Antibody variants against the UPF0102 protein SACS_1235

The most distinctive residue at this site was a glutamate on a helix, held by a run of backbone hydrogen bonds from an antibody loop. It belonged to our target, the UPF0102 protein SACS_1235 from Acetobacteraceae. All structures and effects here were computed, and none was measured by experiment.

The target: MAYQAGKQAEDAAAEFLARQGYTPLARRLRTPCGEIDLLVANDEWLLAIEVKQRTTLSEARYALSPQQSQRLLRAFAFILETRPDWQRPNTRLDVLVIDKTGRIEQIEDALRLY

The starting antibody Fv: VH: QVQLVQSGAEVKKPGSSVKVSCKASGGAFSKYAINWVRQAPGQGLEWMGGILIIFDLINYAQKFQGRVTITADKSTSTAYMELSSLRSEDTAVYYCARPPNKFTYQLSPLDVWGQGTTVTVSS VL: QSVLTQPPSASGTPGQRVTISCSGSSSNIGSLKVNWYQQLPGTAPKLLIYDNGKRPSGVPDRFSGSKSGTSASLAISGLQSEDEADYYCAAGDLSSLTQVFGGGIKLTVL

This is the structural model for those sequences.
Amino acid sequence: MAYQAGKQAEDAAAEFLARQGYTPLARRLRTPCGEIDLLVANDEWLLAIEVKQRTTLSEARYALSPQQSQRLLRAFAFILETRPDWQRPNTRLDVLVIDKTGRIEQIEDALRLY
Amino acid sequence: QVQLVQSGAEVKKPGSSVKVSCKASGGAFSKYAINWVRQAPGQGLEWMGGILIIFDLINYAQKFQGRVTITADKSTSTAYMELSSLRSEDTAVYYCARPPNKFTYQLSPLDVWGQGTTVTVSS
Amino acid sequence: QSVLTQPPSASGTPGQRVTISCSGSSSNIGSLKVNWYQQLPGTAPKLLIYDNGKRPSGVPDRFSGSKSGTSASLAISGLQSEDEADYYCAAGDLSSLTQVFGGGIKLTVL
């Protein structure tokens, strides 16, 4: 089941972001408002990451329901309010899509598209 | 320096609605939140709700759920609070207020306050 | 009825140290940070203390805050006549995901 490949896909996502200079802060972070798959940061950015496995990279953008998007934004706002030590000058919520071949593409600012 | 300027006092009849405006100056409106807090005569502060504008995230206190509507207009840097089905106990000063940090809204301290808008509900 | 509990009034004399209490629960003060507001008659509230004990720019260092367990305290040392005001504690509340306030305490300077 592609949606439950979690640990291996999350490891790959974390490694991909580490190569871009991001340090992982949390994985599978539960909040009263929902769960964040991966939270990473550098000096400038705090990124909340949703990890998806899909047949094509372009389909990930349309895989998030409005309900799922709302839960992710509320969870991220909760984190920003309760962990001031994790705040950065810039914040964004991104989707990392992993295809069947293991390729990863980052869809920046994925929730603002819709 | 950020300022919040609210609309003027209103006198309303029971059963009607009131819409209070809160205009922000000093830039970056869309990156901040606006909270609404009211204070009945001789009583304490009561949080009504808030909006985190960049994400369009809105939350209301349970007591006001269904009667309060909070909105924002980014083009005019103005937030609004509308309270419907007014009762005499809704007589209060209504404040808008803002947290100091970007991207925070419902659990955060409020460091910038509007001057308040007095709403009187009488028959 | 306020979610956080404060005594309705307190008093002190100039120069005295007074302590104002605030009591909450594990879902608010026990889990999240406490903020304090000062309200002079006829004015909007002013943020006095945030994040348990931090002072905004312009607030004198004679105002201090702390918390222990589900309770918080605001201390005013060197009490002055201009400190006569209403004081409110506030915190976020995890069970409601809202802000909650104390009922306010009227401080009289005798």

Numbering ran sequentially along each chain, without an antibody scheme. At the start, heavy-chain residues 104 to 108, in CDR-H3, gathered around that glutamate, target Glu81. CDR-H2 met target Leu73 and Arg74, and light-chain Leu94 lay against target Phe78. Each trial was compared with the parent sequence, the best design up to that point.

1. We began with heavy-chain Tyr105→His, where the tyrosine's backbone had hydrogen-bonded to target Glu81. As modeled, the mutation appeared to impair binding severely. No reliable bound structure emerged. Histidine keeps the same backbone, so the side chain presumably mattered, perhaps by shaping the loop.

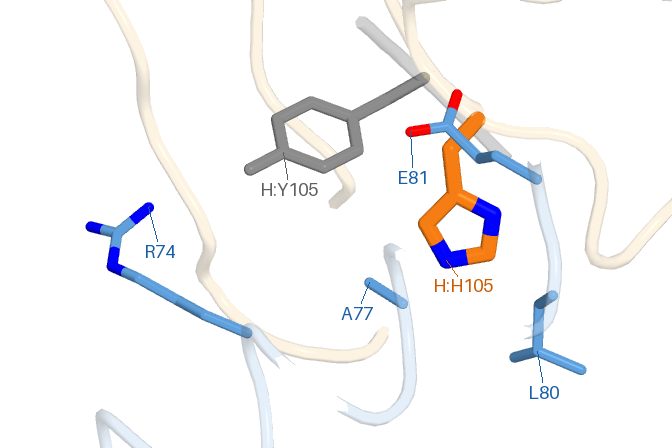
Heavy-chain Tyr105→His overlaid on the parent's pose, with the old side chain gray, the new one orange, and target Arg74, Ala77, Leu80 and Glu81 blue. These views use one predicted model apiece and draw its polar contacts as dashes; the text counts only contacts that most of the models share.

2. Next came heavy-chain Phe103→Leu and Tyr105→Gly. The phenylalanine had rested against target Leu80 and Thr91, while the tyrosine bonded to target Glu81. The variant was predicted to associate less readily than the parent sequence. Its placement was uncertain, and either lost ring could have been responsible.

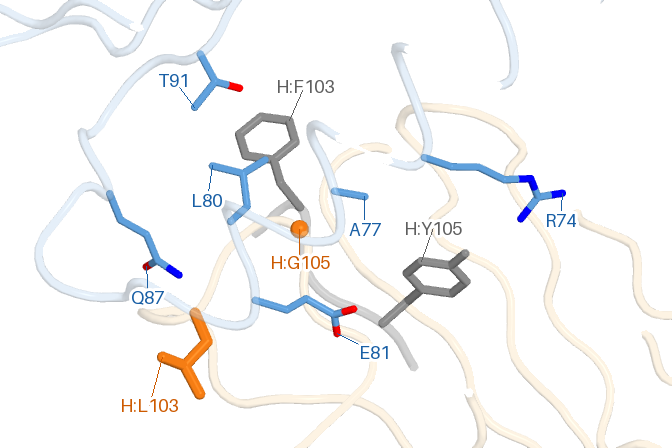
Heavy-chain Phe103→Leu and Tyr105→Gly overlaid near target Leu80, Glu81 and Thr91.

3. This trial combined heavy-chain Asn101→Arg and Lys102→Ile with light-chain Lys33→His. The asparagine had grazed target Gln87, and neither lysine had a lasting contact. Predicted affinity rose, and this became the parent sequence. Heavy-chain Arg101 bonded to the backbone of target Glu81 and leaned on target Pro84. Heavy-chain Ile102 lay against target Gln87 and Pro89, its backbone bonding to the former, while light-chain His33 stayed unengaged. Elsewhere, heavy-chain Lys31 gained hydrogen bonds to target Pro89 and Asn90, as did heavy-chain Ile54 to target Arg112. The interface seemed to profit from spreading along the target's loop, though no mutation could take sole credit.

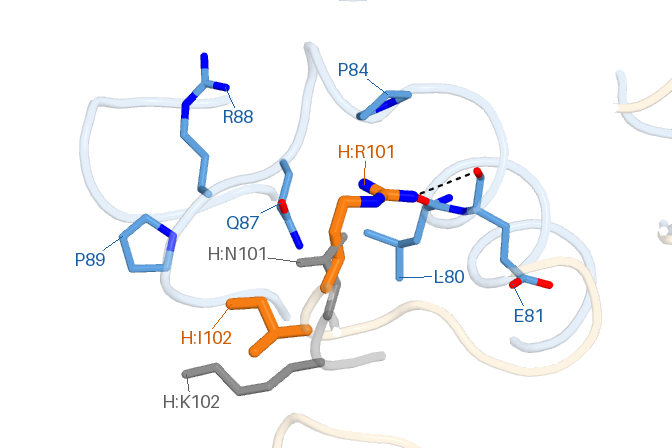
Heavy-chain Asn101→Arg and Lys102→Ile with target Glu81, Pro84, Gln87 and Pro89.

4. Then came heavy-chain Lys31→Met, Ile102→Tyr and Phe103→His. On the target, the lysine had bonded to Pro89 and Asn90, the isoleucine had met Gln87 and Pro89, and the phenylalanine had covered Leu80, Pro89, Asn90 and Thr91. By the model's account, binding likely diminished greatly. The complex could not be placed reliably, plausibly because all these mutations disturbed the hold on one target loop.

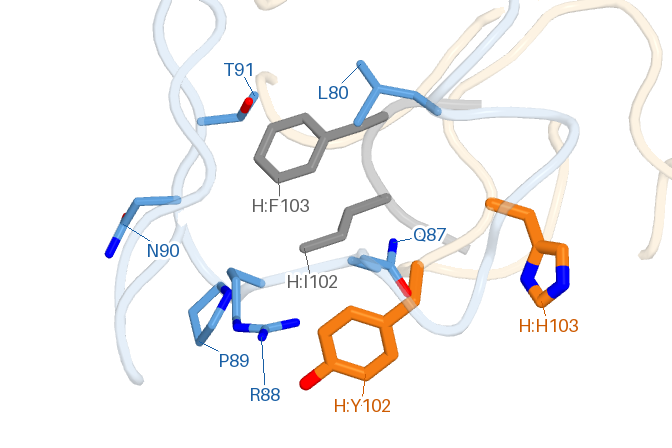
Heavy-chain Ile102→Tyr and Phe103→His overlaid near target Leu80, Gln87, Pro89 and Thr91.

5. Heavy-chain Arg101→Lys changed the residue that touched target Pro84 and bonded to the backbone of target Glu81. All told, the variant was expected to bind more weakly. Lysine lost the bond and only brushed target Pro84 and Gln87. Since the charge was unchanged, arginine's longer reach and flat, hydrogen-bonding tip probably made the difference.

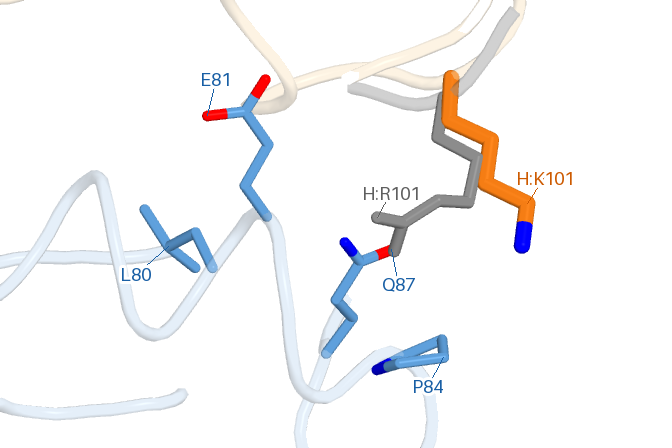
Heavy-chain Arg101→Lys with target Glu81, Pro84 and Gln87.

6. Heavy-chain Lys31→Asp, Ile54→Arg and Tyr105→Val came together. The lysine had bonded to target Pro89 and Asn90, and the other backbones to target Arg112 and Glu81, respectively. The modeled complex held far less tightly than that of the parent sequence. Its geometry was unresolved, so repulsion from target Arg112 was only one possible cause, alongside the lost lysine and ring.

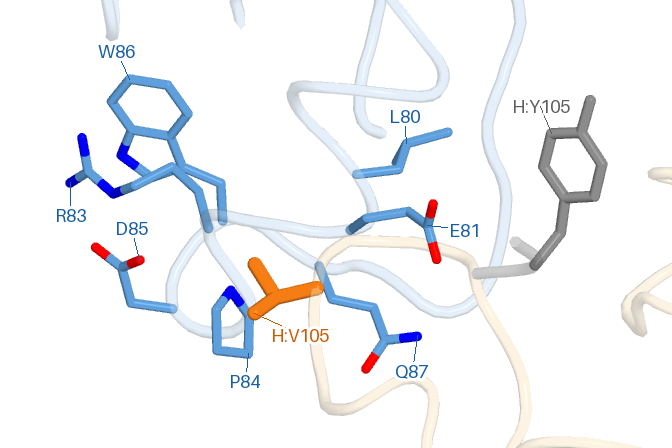
Heavy-chain Tyr105→Val overlaid near target Leu80, Glu81 and Pro84.

7. Heavy-chain Phe103→Glu replaced the ring lying against target Leu80, Pro89, Asn90 and Thr91. In the model, this appeared to weaken binding drastically. No dependable arrangement was found. A carboxylate is costly to take out of water, and it probably could not stand in for a nonpolar ring on this patch.

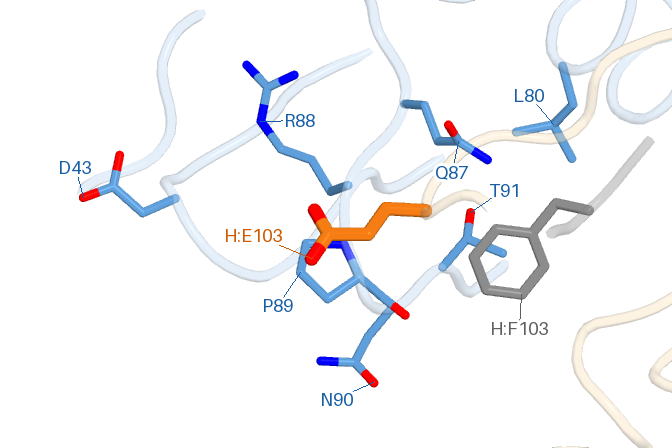
Heavy-chain Phe103→Glu overlaid near target Leu80, Pro89, Asn90 and Thr91.

8. This trial made heavy-chain Arg101→Asn, Tyr105→Thr and Leu107→Gln. Each old residue had bonded to target Glu81, with the arginine also touching target Pro84 and the leucine target Phe78. The variant was predicted to associate much less readily. It had no trustworthy structure, but the loop's fit around the glutamate may have failed.

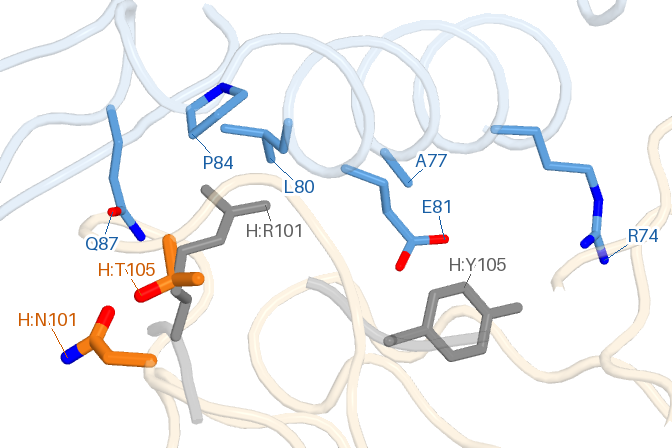
Heavy-chain Arg101→Asn and Tyr105→Thr overlaid near target Glu81 and Pro84.

9. Heavy-chain Pro100→Arg came with light-chain His33→Lys, a return to the starting lysine. Neither outgoing residue had touched the target consistently. Computed affinity rose, and the variant became the parent sequence. The arginine made no lasting contact, and the lysine just grazed target Pro84. The backbone of heavy-chain Asp56 bonded to target Gln70, and light-chain Leu97 moved from target Cys33 to Phe78. Target Arg112 lost both its bond to heavy-chain Ile54 and its closeness to the like-charged heavy-chain Lys74. The benefit may have been indirect, and neither mutation was tested alone.

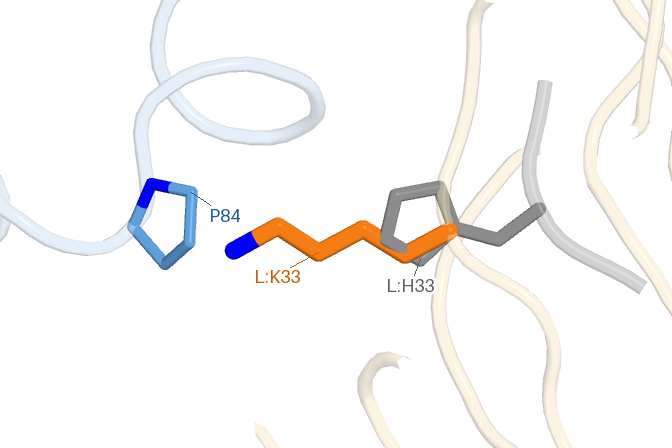
Light-chain His33→Lys with target Pro84.

10. Heavy-chain Ile58→Thr altered a residue that by now had no persistent target contact. The model said binding was likely enhanced, so this became the parent sequence. The threonine's backbone bonded to target Arg74, as isoleucine's had at the start. Perhaps the smaller, polar side chain let CDR-H2 settle better. Contacts explained this only partly, since bonds to target Gln70 and Gln87 and packing against target Ala77 disappeared, and heavy-chain Lys74 again neared target Arg112.

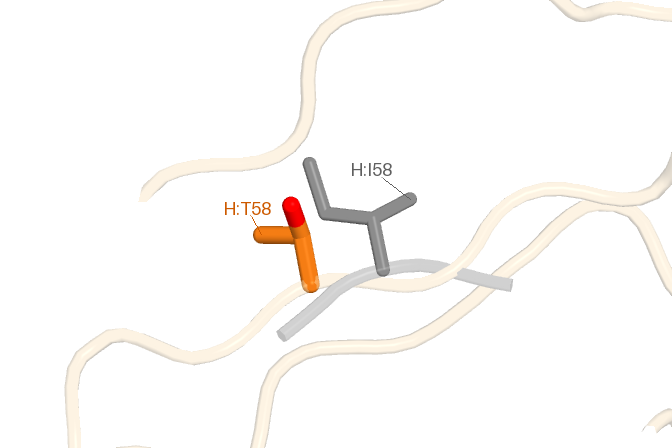
Heavy-chain Ile58→Thr, with no target residue near enough to draw.

11. Heavy-chain Tyr105→Trp revisited a residue whose backbone bonded to target Glu81. On balance, predicted binding was little different, and the parent sequence stayed. Tryptophan kept the bond and lay against the glutamate, while heavy-chain Phe55 reached target Leu80. Another large aromatic side chain apparently served about as well.

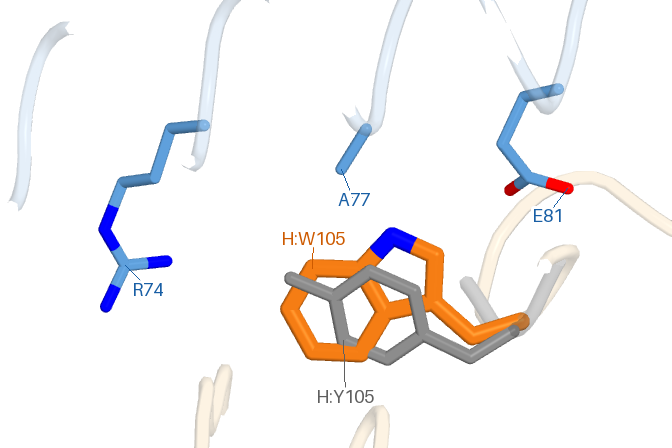
Heavy-chain Tyr105→Trp with target Arg74, Ala77 and Glu81.

12. Next were heavy-chain Phe55→Tyr, Ile102→Lys and Tyr105→Phe. On the target, the phenylalanine had touched Leu73 and Phe76, the isoleucine Gln87, and the tyrosine Glu81. The complex was predicted to hold far less tightly. Heavy-chain Tyr55 kept target Leu73 but traded target Phe76 for a hydrogen bond to target Thr91. The lysine only skimmed target Gln87, heavy-chain Phe105 kept its backbone bond, and light-chain Leu97 left target Phe78. Lost packing probably outweighed the new bond, though the blame could not be divided.

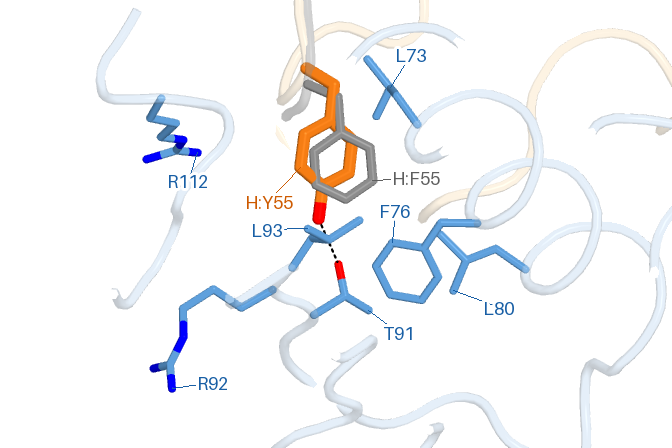
Heavy-chain Phe55→Tyr with target Leu73, Phe76 and Thr91.

13. Heavy-chain Phe55→Leu, Thr58→Ser and Ile102→Leu followed. The ring had met target Leu73 and Phe76, the threonine target Arg74, and the isoleucine target Gln87. Modeled together, these appeared to impair binding greatly. Heavy-chain Leu55 touched target Leu73 and Ala77 but not Phe76, the serine kept the backbone bond, and heavy-chain Leu102 scarcely reached target Gln87. Each mutation was chemically conservative, which suggested that exact shape mattered somewhere among them.

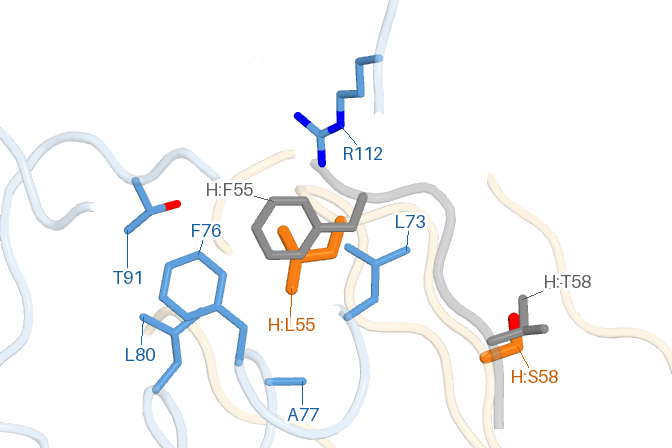
Heavy-chain Phe55→Leu and Thr58→Ser with target Leu73, Phe76 and Ala77.

14. Light-chain Gly53→Asn changed a CDR-L2 residue with no regular target contact. The variant was computed to associate about as readily as the parent sequence, which was kept. Asparagine found no steady partner either, presumably because it lay outside the interface.

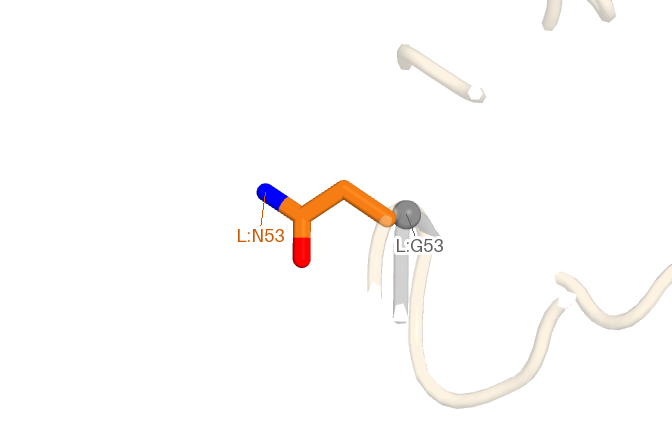
Light-chain Gly53→Asn, with no target residue near enough to draw.

15. This trial made heavy-chain Phe103→Trp, Tyr105→Asn and Ser108→Val. The phenylalanine had covered target Leu80 and Pro89 through Thr91. The others had bonded to target Glu81, the serine through both backbone and hydroxyl. Predicted affinity fell sharply. The bound arrangement was uncertain, but crowding by tryptophan, loss of the tyrosine ring and valine's lack of a hydroxyl were all plausible causes.

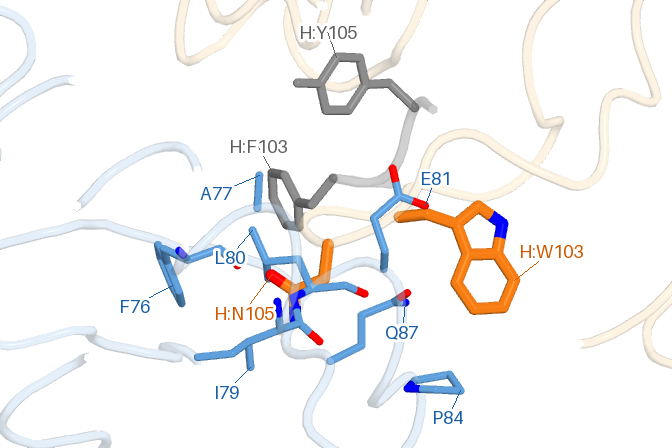
Heavy-chain Phe103→Trp and Tyr105→Asn overlaid near target Phe76, Leu80 and Glu81.

16. Heavy-chain Gln106→Ala shortened another residue bonded through its backbone to target Glu81. According to the model, it likely had little effect on binding, and the parent sequence stayed. Alanine kept the bond, while light-chain Leu97 shifted from target Phe78 to Cys33. Here the backbone seemed to do the work.

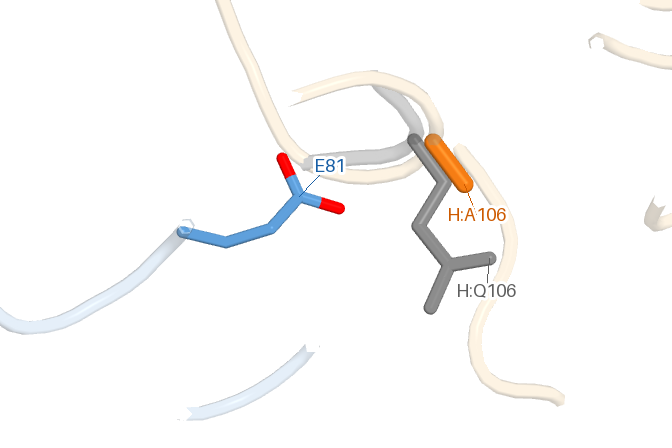
Heavy-chain Gln106→Ala with target Glu81.

17. Heavy-chain Tyr105→Asn, now alone, replaced the tyrosine whose backbone held target Glu81. All told, the variant was predicted to bind far more weakly. Yet that bond survived, heavy-chain Asn59 gained one to target Arg74, and heavy-chain Ile102 exchanged packing for a backbone bond at target Gln87. These contacts did not explain so large a loss, though the ring may have braced the loop.

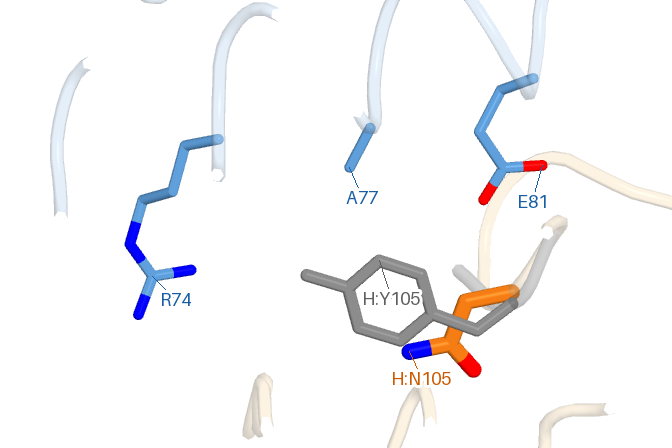
Heavy-chain Tyr105→Asn with target Arg74, Ala77 and Glu81.

The best design overall came from trial 10: VH: QVQLVQSGAEVKKPGSSVKVSCKASGGAFSKYAINWVRQAPGQGLEWMGGILIIFDLTNYAQKFQGRVTITADKSTSTAYMELSSLRSEDTAVYYCARPRRIFTYQLSPLDVWGQGTTVTVSS VL: QSVLTQPPSASGTPGQRVTISCSGSSSNIGSLKVNWYQQLPGTAPKLLIYDNGKRPSGVPDRFSGSKSGTSASLAISGLQSEDEADYYCAAGDLSSLTQVFGGGIKLTVL

It carried heavy-chain Ile58→Thr, Pro100→Arg, Asn101→Arg and Lys102→Ile, with the light chain back at its starting sequence. Its interface was modeled with confidence, and its predicted binding was far better than at the start.

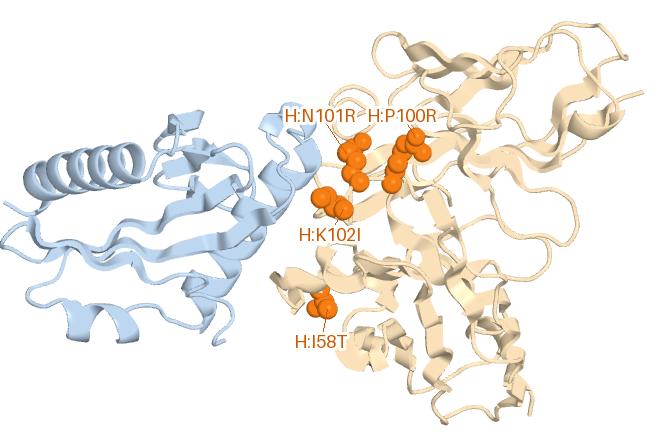
The whole final complex, with the target pale blue, the antibody pale orange, and side chains that differ from the start as orange spheres.

So what did this target want? The predictions favored a loop wrapped around target Glu81, using the backbone of heavy-chain residues 105 to 108 and the hydroxyl of heavy-chain Ser108. Heavy-chain position 105 did best with a large aromatic, tyrosine or tryptophan, whereas its neighbor 106 tolerated alanine. Heavy-chain position 101 preferred arginine to lysine.

Around that center, the favored design offered nonpolar surfaces. Heavy-chain Phe103 covered target Leu80 and Pro89 through Thr91, heavy-chain Phe55 and Leu57 met target Leu73, and heavy-chain Leu107 joined light-chain Leu94 and Leu97 at target Phe78. Threonine was favored over isoleucine at heavy-chain position 58. Support for heavy-chain Lys31, Phe55, Arg100, Ile102, Leu107 and Ser108 came only from combined mutations, and the other leucines were never varied.

The predictions argued against a negative charge at heavy-chain position 103, against histidine or asparagine at heavy-chain position 105, and, more tentatively, against giving up close packing for an extra hydrogen bond.